An isoleucine sits beside an arginine in a short loop between two strands of the target, a TNase-like domain-containing protein. The binder, an antibody Fv, covers this loop and the neighbouring strands. All structures and binding outcomes here are predictions from modelled complexes, not measurements.

Target sequence: MEKTFENVALVLDAQTFVADTDYGVIRLDKVMRPEHYNLDDGKLKRKLCKLIEGRKVEVNTIDTDRIGRRIAHVTVDGMSVNEIMRREIIRLYGCDNQKVIDN

Starting binder: VH: DVKLQESGGGLVQPGGSLKLSCAASGFTISDYNMSWVRQTPEKRLEWVAYISYLGGNAYYPDTVKGRFTISRDNAKNTLYLQMNSLKEDTAMYYCARGPYESGRNGVMEVWGAGTTVTVSS VL: DIQMTQSPSSLSASLGGKVTITCKASQDIHKLLAWYQHKPGKGPRLLIHYSNKLQPGIPSRFSGSGSGRDYSFSISNLEPEDIATYYCLQYYSELTFGGGTKLEIK

A model of the two together, with the target as the first chain:
Amino acid sequence: MEKTFENVALVLDAQTFVADTDYGVIRLDKVMRPEHYNLDDGKLKRKLCKLIEGRKVEVNTIDTDRIGRRIAHVTVDGMSVNEIMRREIIRLYGCDNQKVIDN
Amino acid sequence: DVKLQESGGGLVQPGGSLKLSCAASGFTISDYNMSWVRQTPEKRLEWVAYISYLGGNAYYPDTVKGRFTISRDNAKNTLYLQMNSLKEDTAMYYCARGPYESGRNGVMEVWGAGTTVTVSS
Amino acid sequence: DIQMTQSPSSLSASLGGKVTITCKASQDIHKLLAWYQHKPGKGPRLLIHYSNKLQPGIPSRFSGSGSGRDYSFSISNLEPEDIATYYCLQYYSELTFGGGTKLEIK
Repeated sequence: MEKTFENVALVLDAQTFVADTDYGVIRLDKVMRPEHYNLDDGKLKRKLCKLIEGRKVEVNTIDTDRIGRRIAHVTVDGMSVNEIMRREIIRLYGCDNQKVIDN
Repeated sequence: DVKLQESGGGLVQPGGSLKLSCAASGFTISDYNMSWVRQTPEKRLEWVAYISYLGGNAYYPDTVKGRFTISRDNAKNTLYLQMNSLKEDTAMYYCARGPYESGRNGVMEVWGAGTTVTVSS
Repeated sequence: DIQMTQSPSSLSASLGGKVTITCKASQDIHKLLAWYQHKPGKGPRLLIHYSNKLQPGIPSRFSGSGSGRDYSFSISNLEPEDIATYYCLQYYSELTFGGGTKLEIK
């Protein structure tokens, strides 16, 4: 695992954002975007924007995906962004945690 | 000086095997995401293998999955591509290095000059 | 898969002039687009990432722009060493290269 501190430049979707340093892409580990909920993309993306956009976050990188995007546990103000987003998905859709775990 | 140098290309029969090497100098290969990219005779570029600096996980497109294996030997500072069951794989093969210590943007910054693989009966 | 349509396939321009090359994606790629220079006998050289961010050591006469699906790459004050084939790469989903643009200087 590798810990860095990143300024968030842009939220791309409910689980993915761009860091200000070198404009690399970071994906939240164990947060799955519901594929069946078109309107829900907007709500989940807005939630992530409110949590991290324009802010400094702690990024614990655990792996990269098949195109080199970092997969990470992300913390802001001592709170797990990953866990907040997983809870929001459950709140909105009642989704099984197994789908969230299966990135 | 940061350098990547591919070797091991050549002429091979359909169904045959070939192992490419990429010697790295001026940096430690285990600190970087590494990949193989090929240029077809039609001059199109396509990605064929990727290995993460974290955990050493390897990834492949469907066109080569199960036939190609990327690996590295950190003691020799060398990246490899084992290619088996060769068929429509004629191309110039490049090894490439991602950004320093991070897979932040997924693009490859440093490339070798390439080695040619020709699959011909 | 995201398709990348790069135009033109070839072009010719004068020393000191300016050229522009375009890439269009089949869907929004959120500025996750790079530009490469490729010369015979050498590996590709990364010029630009994130649509418009120049790599260290790349002259400011190279530039990129665009968002969404539509991206442009320009070279101003063309020099003889700019003779090459140029490729875009999208890295939002998978890795897809454009078809390339061969630049000649007359």

Numbering is sequential along each chain, not by an antibody scheme. Binder residues are marked VH or VL, and unmarked residues are the target's. At the start, VL L95 lies against that isoleucine, I67, and VL E94 forms a salt bridge with R66. CDR-H2 follows the stretch from D63 to R66, while VL also covers L12, V18, Y23 and V25. Each variant is made from the template, the best design so far, and compared with it.

Is R to Y at VH position 104 enhancing, neutral or detrimental for affinity?

Result: Neutral in the prediction, so the template stays. In CDR-H3, VH R104 rests on D22 and R70 and shares a backbone hydrogen bond with V25. Tyrosine keeps only the D22 contact. Removing a positive charge beside R70 may compensate for what is lost.

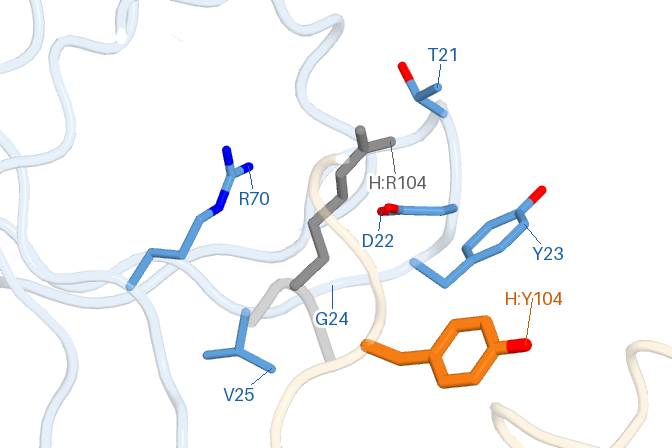
R to Y at VH position 104 near D22, V25 and R70, with the old side chain gray, the new one orange and target residues blue. Only one of the repeated predictions is pictured each time, with dashes for its possible hydrogen bonds; a bond that most other predictions lack is treated as absent in the text.

Does P to Y at VH position 99 retain, exceed or fall short of the template's binding?

Result: It retains the predicted binding, and the template is unchanged. Neither residue makes a lasting target contact from this CDR-H3 position, so the added ring apparently has nothing to engage.

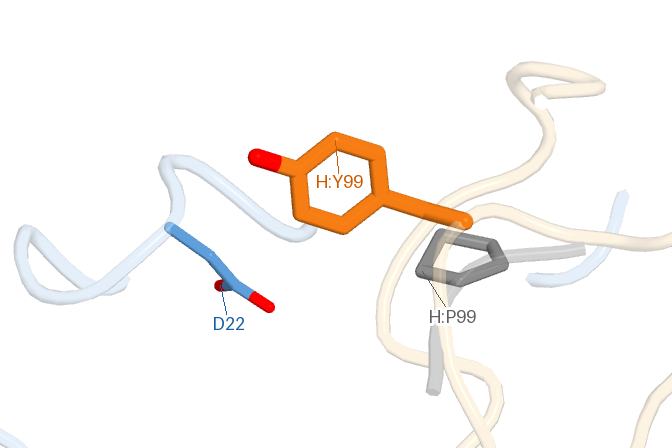
P to Y at VH position 99, shown with D22.

Do three VH mutations, E to R at position 101, R to Y at position 104 and N to S at position 105, help or harm binding?

Result: They help, as modelled, and this CDR-H3 variant becomes the template. VH R101 reaches E2, whereas the glutamate has no stable contact. VH S105 hydrogen-bonds to the V25 backbone and leans on R69, where asparagine only grazes the target. VH Y104 again touches D22. A positive charge near E2 and a compact hydrogen-bonding side chain are both plausible gains, but their shares cannot be separated.

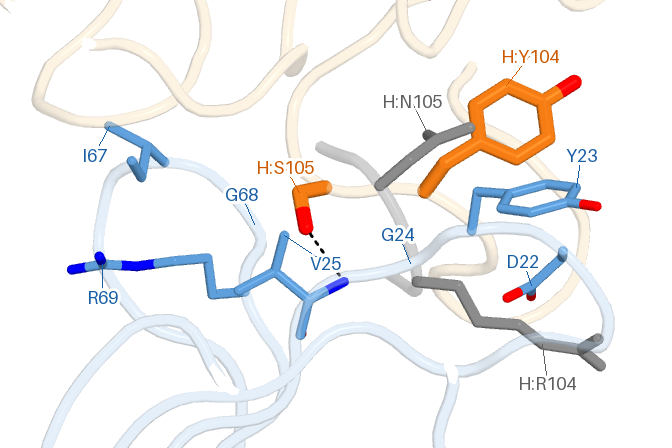
R to Y at VH position 104 and N to S at VH position 105, near D22, V25 and R69.

Is the variant with Y to R at VL position 50 a poorer binder than the template?

Result: Yes, a far poorer one in the prediction, and it is dropped. VL Y50, in CDR-L2, lies against V18 and Y23, and with arginine the complex has no reliably modelled arrangement. This hydrophobic patch probably suits an aromatic ring better than a flexible, charged chain.

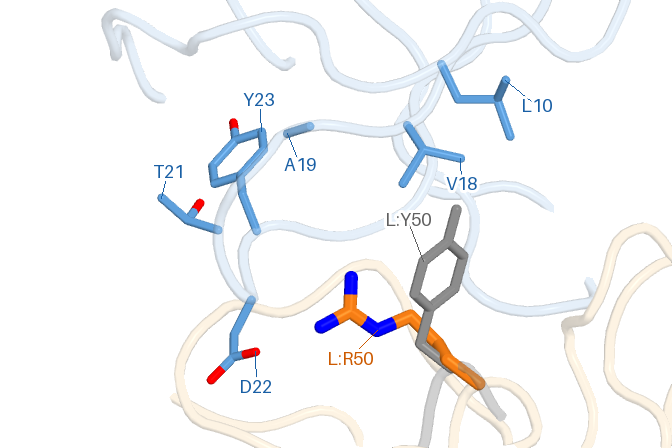
Y to R at VL position 50, with L10, V18 and Y23.

If we make G to Y at VH position 106, do we lose affinity?

Result: Yes, predicted affinity falls sharply, so glycine stays. The backbone of VH G106, in CDR-H3, hydrogen-bonds to that of I67. Tyrosine loses the bond and only brushes I67 and G68. Having no side chain may be what lets the two backbones meet.

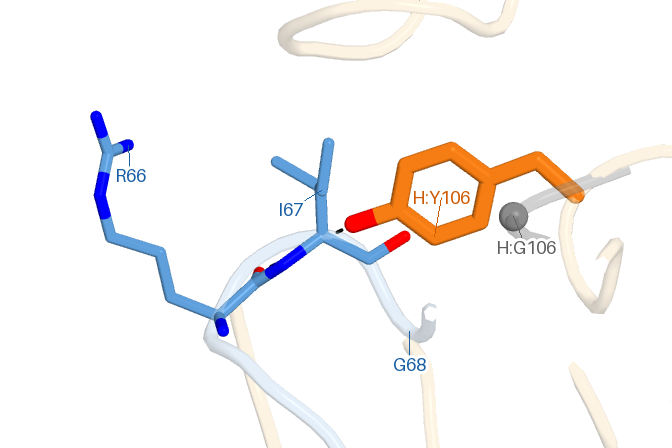
G to Y at VH position 106, beside R66, I67 and G68.

How should G to R at VH position 55 be classed: enhancing, neutral or detrimental?

Result: Enhancing for computed affinity, and it joins the template. Glycine at this CDR-H2 position makes no consistent contact. Arginine hydrogen-bonds to the I62 backbone and lies along D63, while neighbouring VH L54 gains contact with E2. Its reach and positive charge probably suit this acidic stretch.

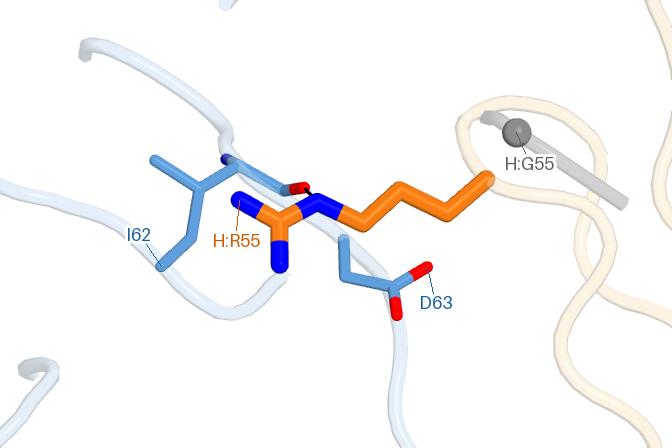
G to R at VH position 55, next to I62 and D63.

With R to L at position 101, S to G at position 102 and Y to R at position 104, all in VH, does binding match, exceed or fall short of the template's?

Result: It is predicted to fall far short, and none is kept. VH L101 cannot form the salt bridge that arginine makes with E2 in this template, and VH G102 lacks the hydroxyl that bonds to the G68 backbone. VH R104 contacts D22. Farther off, VH Y50 and VH S52 lose hydrogen bonds to T64 and D63. The missing polar links likely matter, though no single mutation can be blamed.

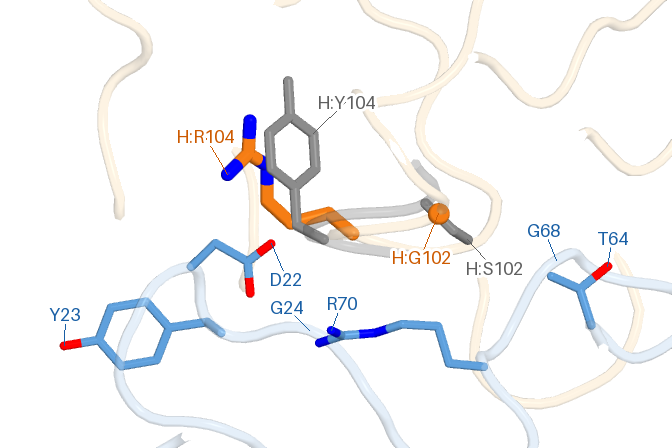
Y to R at VH position 104 and S to G at VH position 102, with D22, G68 and R70.

Plainly, does Y to L at VH position 53 help or harm binding?

Result: It harms predicted binding, and tyrosine remains. VH Y53, in CDR-H2, hydrogen-bonds to E2 and rests against E2 and T64. Leucine, shorter and without a hydroxyl, holds neither. The salt bridge from VH R101 to E2 also goes, and VH S102 switches its hydrogen bond from G68 to E2, suggesting that the tyrosine helps organise its neighbours.

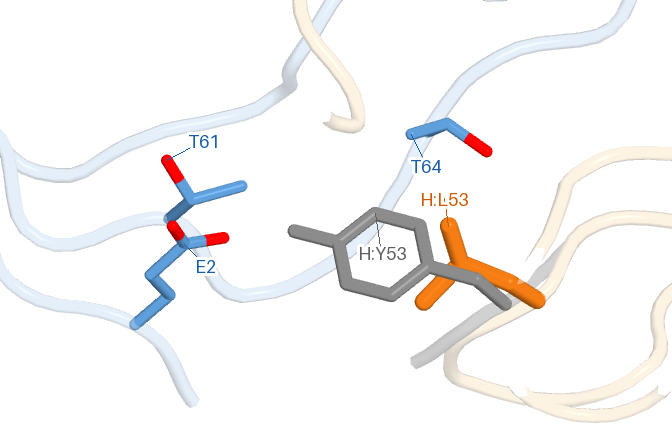
Y to L at VH position 53, with E2, T61 and T64.

Does combining S to Y at VH position 102, Y to F at VL position 50 and K to R at VL position 53 make a poorer binder?

Result: Yes, a poorer one as computed, and the template stands. VH Y102 trades serine's bond to the G68 backbone for contact with R70. VL F50 still covers V18 and Y23, and VL R53 keeps the Y23 contact while adding a hydrogen bond to it. The lost serine bond is the likeliest cost, but that mutation is not tested alone.

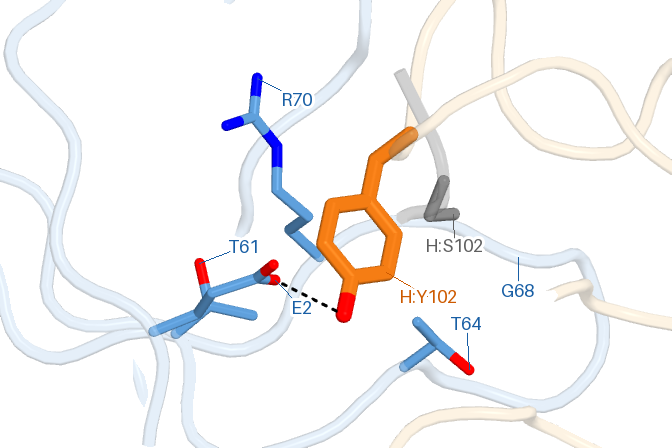
S to Y at VH position 102, near E2, G68 and R70.

Do we lose affinity with Y to S at VL position 91?

Result: Yes, modelled affinity falls, and the mutation is set aside. Both residues at this CDR-L3 position merely skim I67, so direct contacts do not explain it. VH L54 loses E2 and VH S102 loses its bond to G68, hinting that the ring supports the VH loops indirectly.

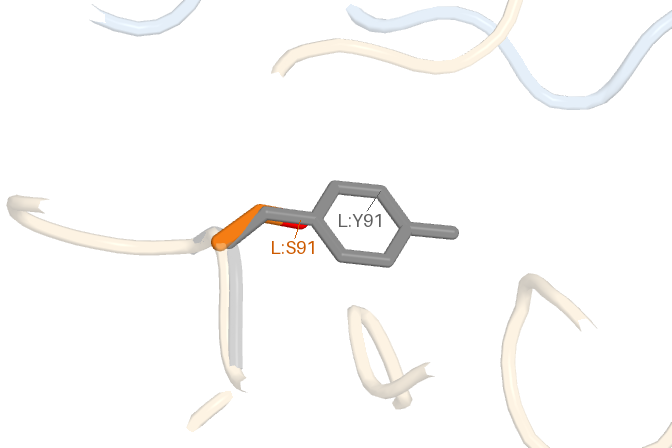
Y to S at VL position 91, with no target residue near enough to draw.

On the present template, is G to Y at VH position 106 enhancing, neutral or detrimental?

Result: Strongly detrimental to predicted affinity, and it is not adopted. This time tyrosine contacts G24, V25, G68 and R69 and hydrogen-bonds to the backbones of V25 and R70. Yet glycine's backbone bond with I67 is gone again, as are the links from VH S102 to G68 and VH L54 to E2. New contacts apparently cannot repay disturbing the fit around the target loop.

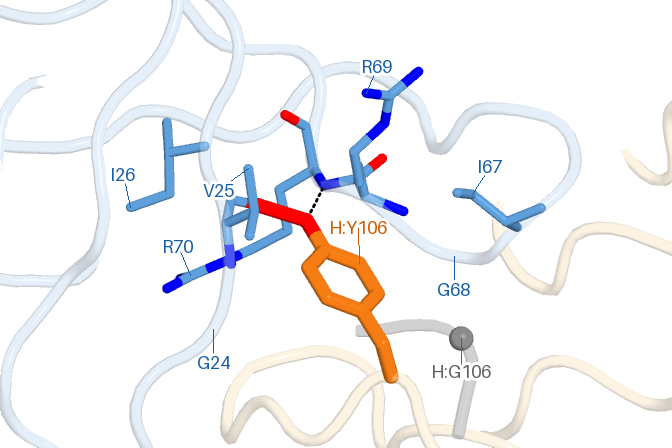
G to Y at VH position 106, among V25, I67, G68, R69 and R70.

Does the variant with L to A at VH position 54 retain, exceed or fall short of the template's binding?

Result: It exceeds it in the prediction and becomes the template. Leucine spreads over E2, T61, I62 and D63. Alanine touches only D63, but the backbones of VH A54 and VH R55 now both hydrogen-bond to that aspartate, while VH R55 gives up its bond to I62. The smaller side chain probably lets CDR-H2 settle around D63. Elsewhere, VH Y104 gains contact with D22, and VH K65 no longer sits near the like charge of R66.

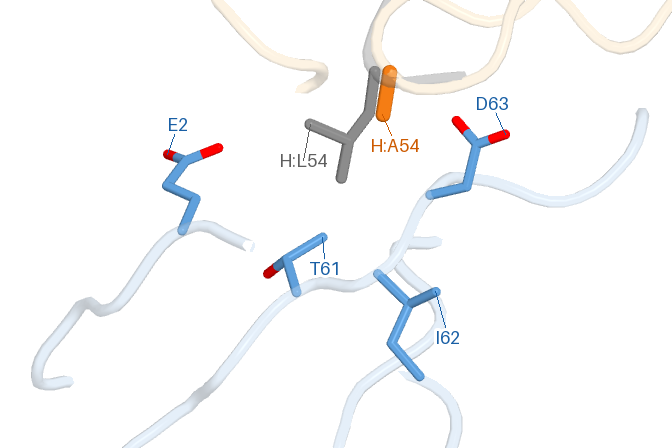
L to A at VH position 54, with E2, T61, I62 and D63.

Taken together, do G to S at VH position 56, S to Y at VH position 105 and Y to H at VL position 50 help or harm?

Result: They harm predicted binding greatly and are discarded. In the template, VH G56 grazes D63, VH S105 bonds to the V25 backbone and VL Y50 covers V18 and Y23. The variant cannot be placed on the target with confidence, so crowding in VH and a more polar ring in VL are only possible explanations.

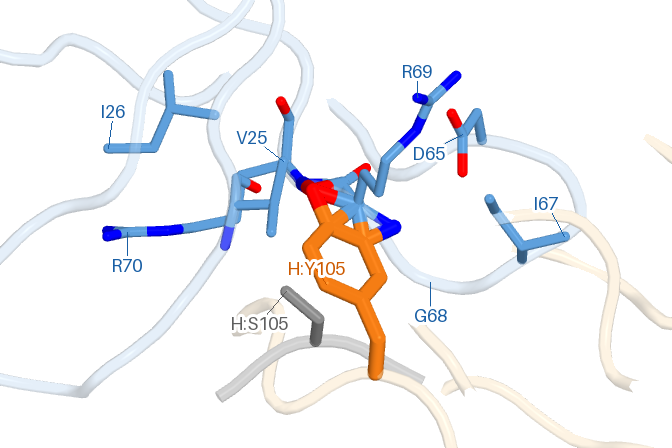
S to Y at VH position 105, with V25, I67 and R69.

Does S to V at VH position 52 give a poorer binder than the template?

Result: Yes, a much poorer predicted binder, so serine stays. VH S52, in CDR-H2, hydrogen-bonds to D63, which the branched, nonpolar valine side chain cannot do. The binder shifts: VH Y50 and VH Y53 lose contacts with T64, while VH Y59 and VH Y104 move onto I67. This small hydroxyl seems to help set the whole docking position.

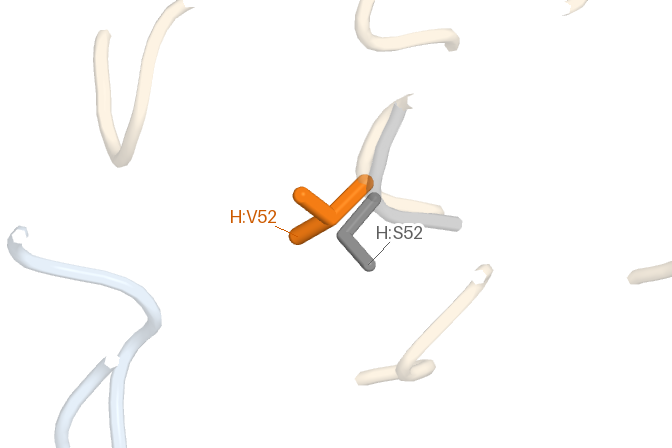
S to V at VH position 52, with the old binder laid onto the new pose and no target residue close enough to show.

If we make A to N at VH position 54, G to L at VH position 106 and H to Y at VL position 30, do we lose affinity?

Result: Yes, computed affinity drops steeply, and the template holds. VH N54 keeps the D63 contacts and adds a bond to the I62 backbone, and VL Y30, in CDR-L1, meets L12 as histidine does. VH L106 touches I67 and G68 but lacks glycine's backbone bond, and VL L95 loses I67. The tyrosine variants at VH position 106 make the leucine the main suspect, without proving it responsible.

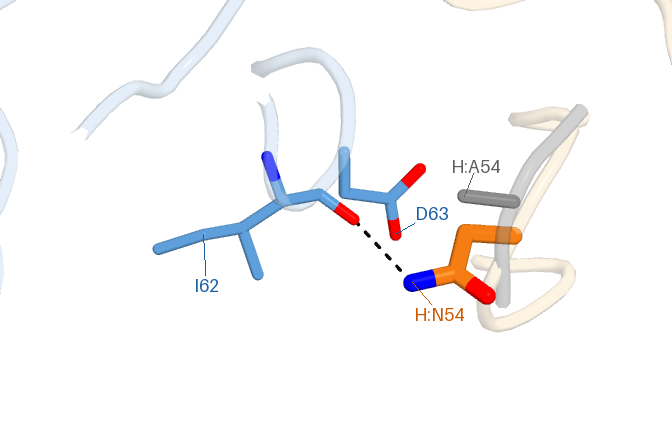
A to N at VH position 54, beside I62 and D63.

Is the combination of Y to G at VH position 53, A to Q at VH position 54 and Y to E at VL position 50 enhancing, neutral or detrimental?

Result: Severely detrimental in the prediction, and nothing carries forward. No dependable complex emerges, so the new contacts are unknown. The variant removes one ring from E2 and T64, enlarges the residue beside D63 and replaces the ring on V18 and Y23 with a charge. Any of these could contribute.

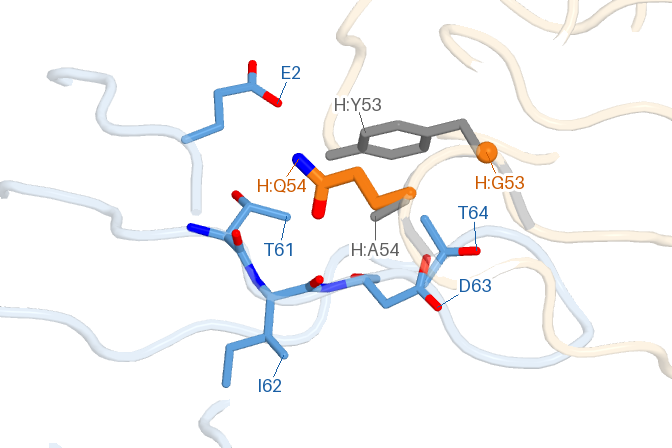
A to Q at VH position 54 and Y to G at VH position 53, laid onto the earlier design's pose near E2, D63 and T64.

Does a variant with A to I at position 54, R to E at position 101 and Y to R at position 104, all in VH, retain, exceed or fall short of the template's binding?

Result: It falls far short, as modelled, and is not kept. VH E101 puts a negative charge beside E2 in place of a salt bridge. VH I54 touches T61, I62 and D63, but both it and VH R55 lose their backbone bonds to D63. A new salt bridge from VH R55 to D63 and a bond from VH R104 to the D22 backbone do not compensate. Repulsion and bulk may both be involved.

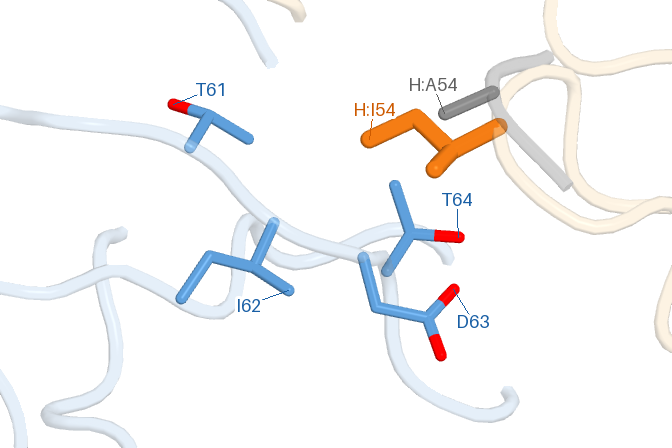
A to I at VH position 54, with T61, I62, D63 and T64.

Does R to G at VH position 55 help or harm binding?

Result: It harms predicted binding badly, so arginine stays. VH R55 lies against D63 and bonds to it through its backbone, whereas glycine hardly reaches it. VH G56 and VH N57 pick up bonds to D63 and T64, but VH S105 loses its bond to V25. Glycine's flexibility and the missing positive side chain may both loosen the hold on D63.

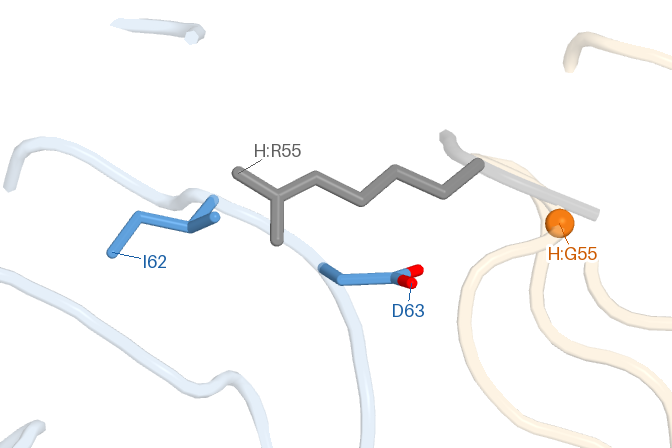
R to G at VH position 55, near I62 and D63.

The best design overall carries five VH mutations: L to A at position 54, G to R at position 55, E to R at position 101, R to Y at position 104 and N to S at position 105. It is predicted to bind far better than the starting binder, with a confidently modelled interface.

Final binder: VH: DVKLQESGGGLVQPGGSLKLSCAASGFTISDYNMSWVRQTPEKRLEWVAYISYARGNAYYPDTVKGRFTISRDNAKNTLYLQMNSLKEDTAMYYCARGPYRSGYSGVMEVWGAGTTVTVSS VL: DIQMTQSPSSLSASLGGKVTITCKASQDIHKLLAWYQHKPGKGPRLLIHYSNKLQPGIPSRFSGSGSGRDYSFSISNLEPEDIATYYCLQYYSELTFGGGTKLEIK

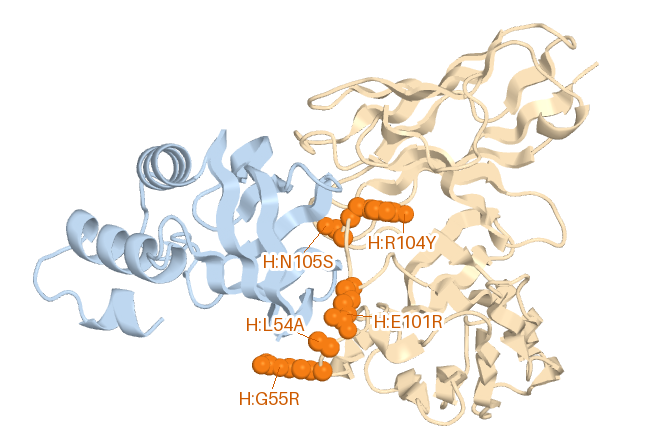
The whole final complex, with the target pale blue, the binder pale orange and the side chains that differ from the start as orange spheres.

What does this target want from a binder?

Around D63 and T64, the predictions favor a close-fitting CDR-H2: a small hydroxyl at VH S52, a hydrogen-bonding ring at VH Y53, a small side chain at VH A54 and a long, positive one at VH R55. Each preference is supported by a single mutation.

In CDR-H3 they favor VH G106, whose backbone pairs with I67. They also favor a positive VH R101 facing E2, and small, polar VH S102 and VH S105 bonding to the target backbone, though that evidence comes from combined mutations. VH positions 99 and 104 tolerate tyrosine. In VL, the predictions favor an aromatic ring at position 50 over V18 and Y23, and tyrosine over serine at position 91. VH Y50, VH Y59, VL E94 and VL L95 hold the loop at R66 and I67 in the model but are never varied.

The predictions argue against bulk at VH position 106, valine at VH position 52, glycine at VH position 55, a charge at VL position 50 and, less directly, an acid facing E2. Extra side-chain contact appears to be a poor trade here when it costs the binder's backbone bonds to D63 or I67.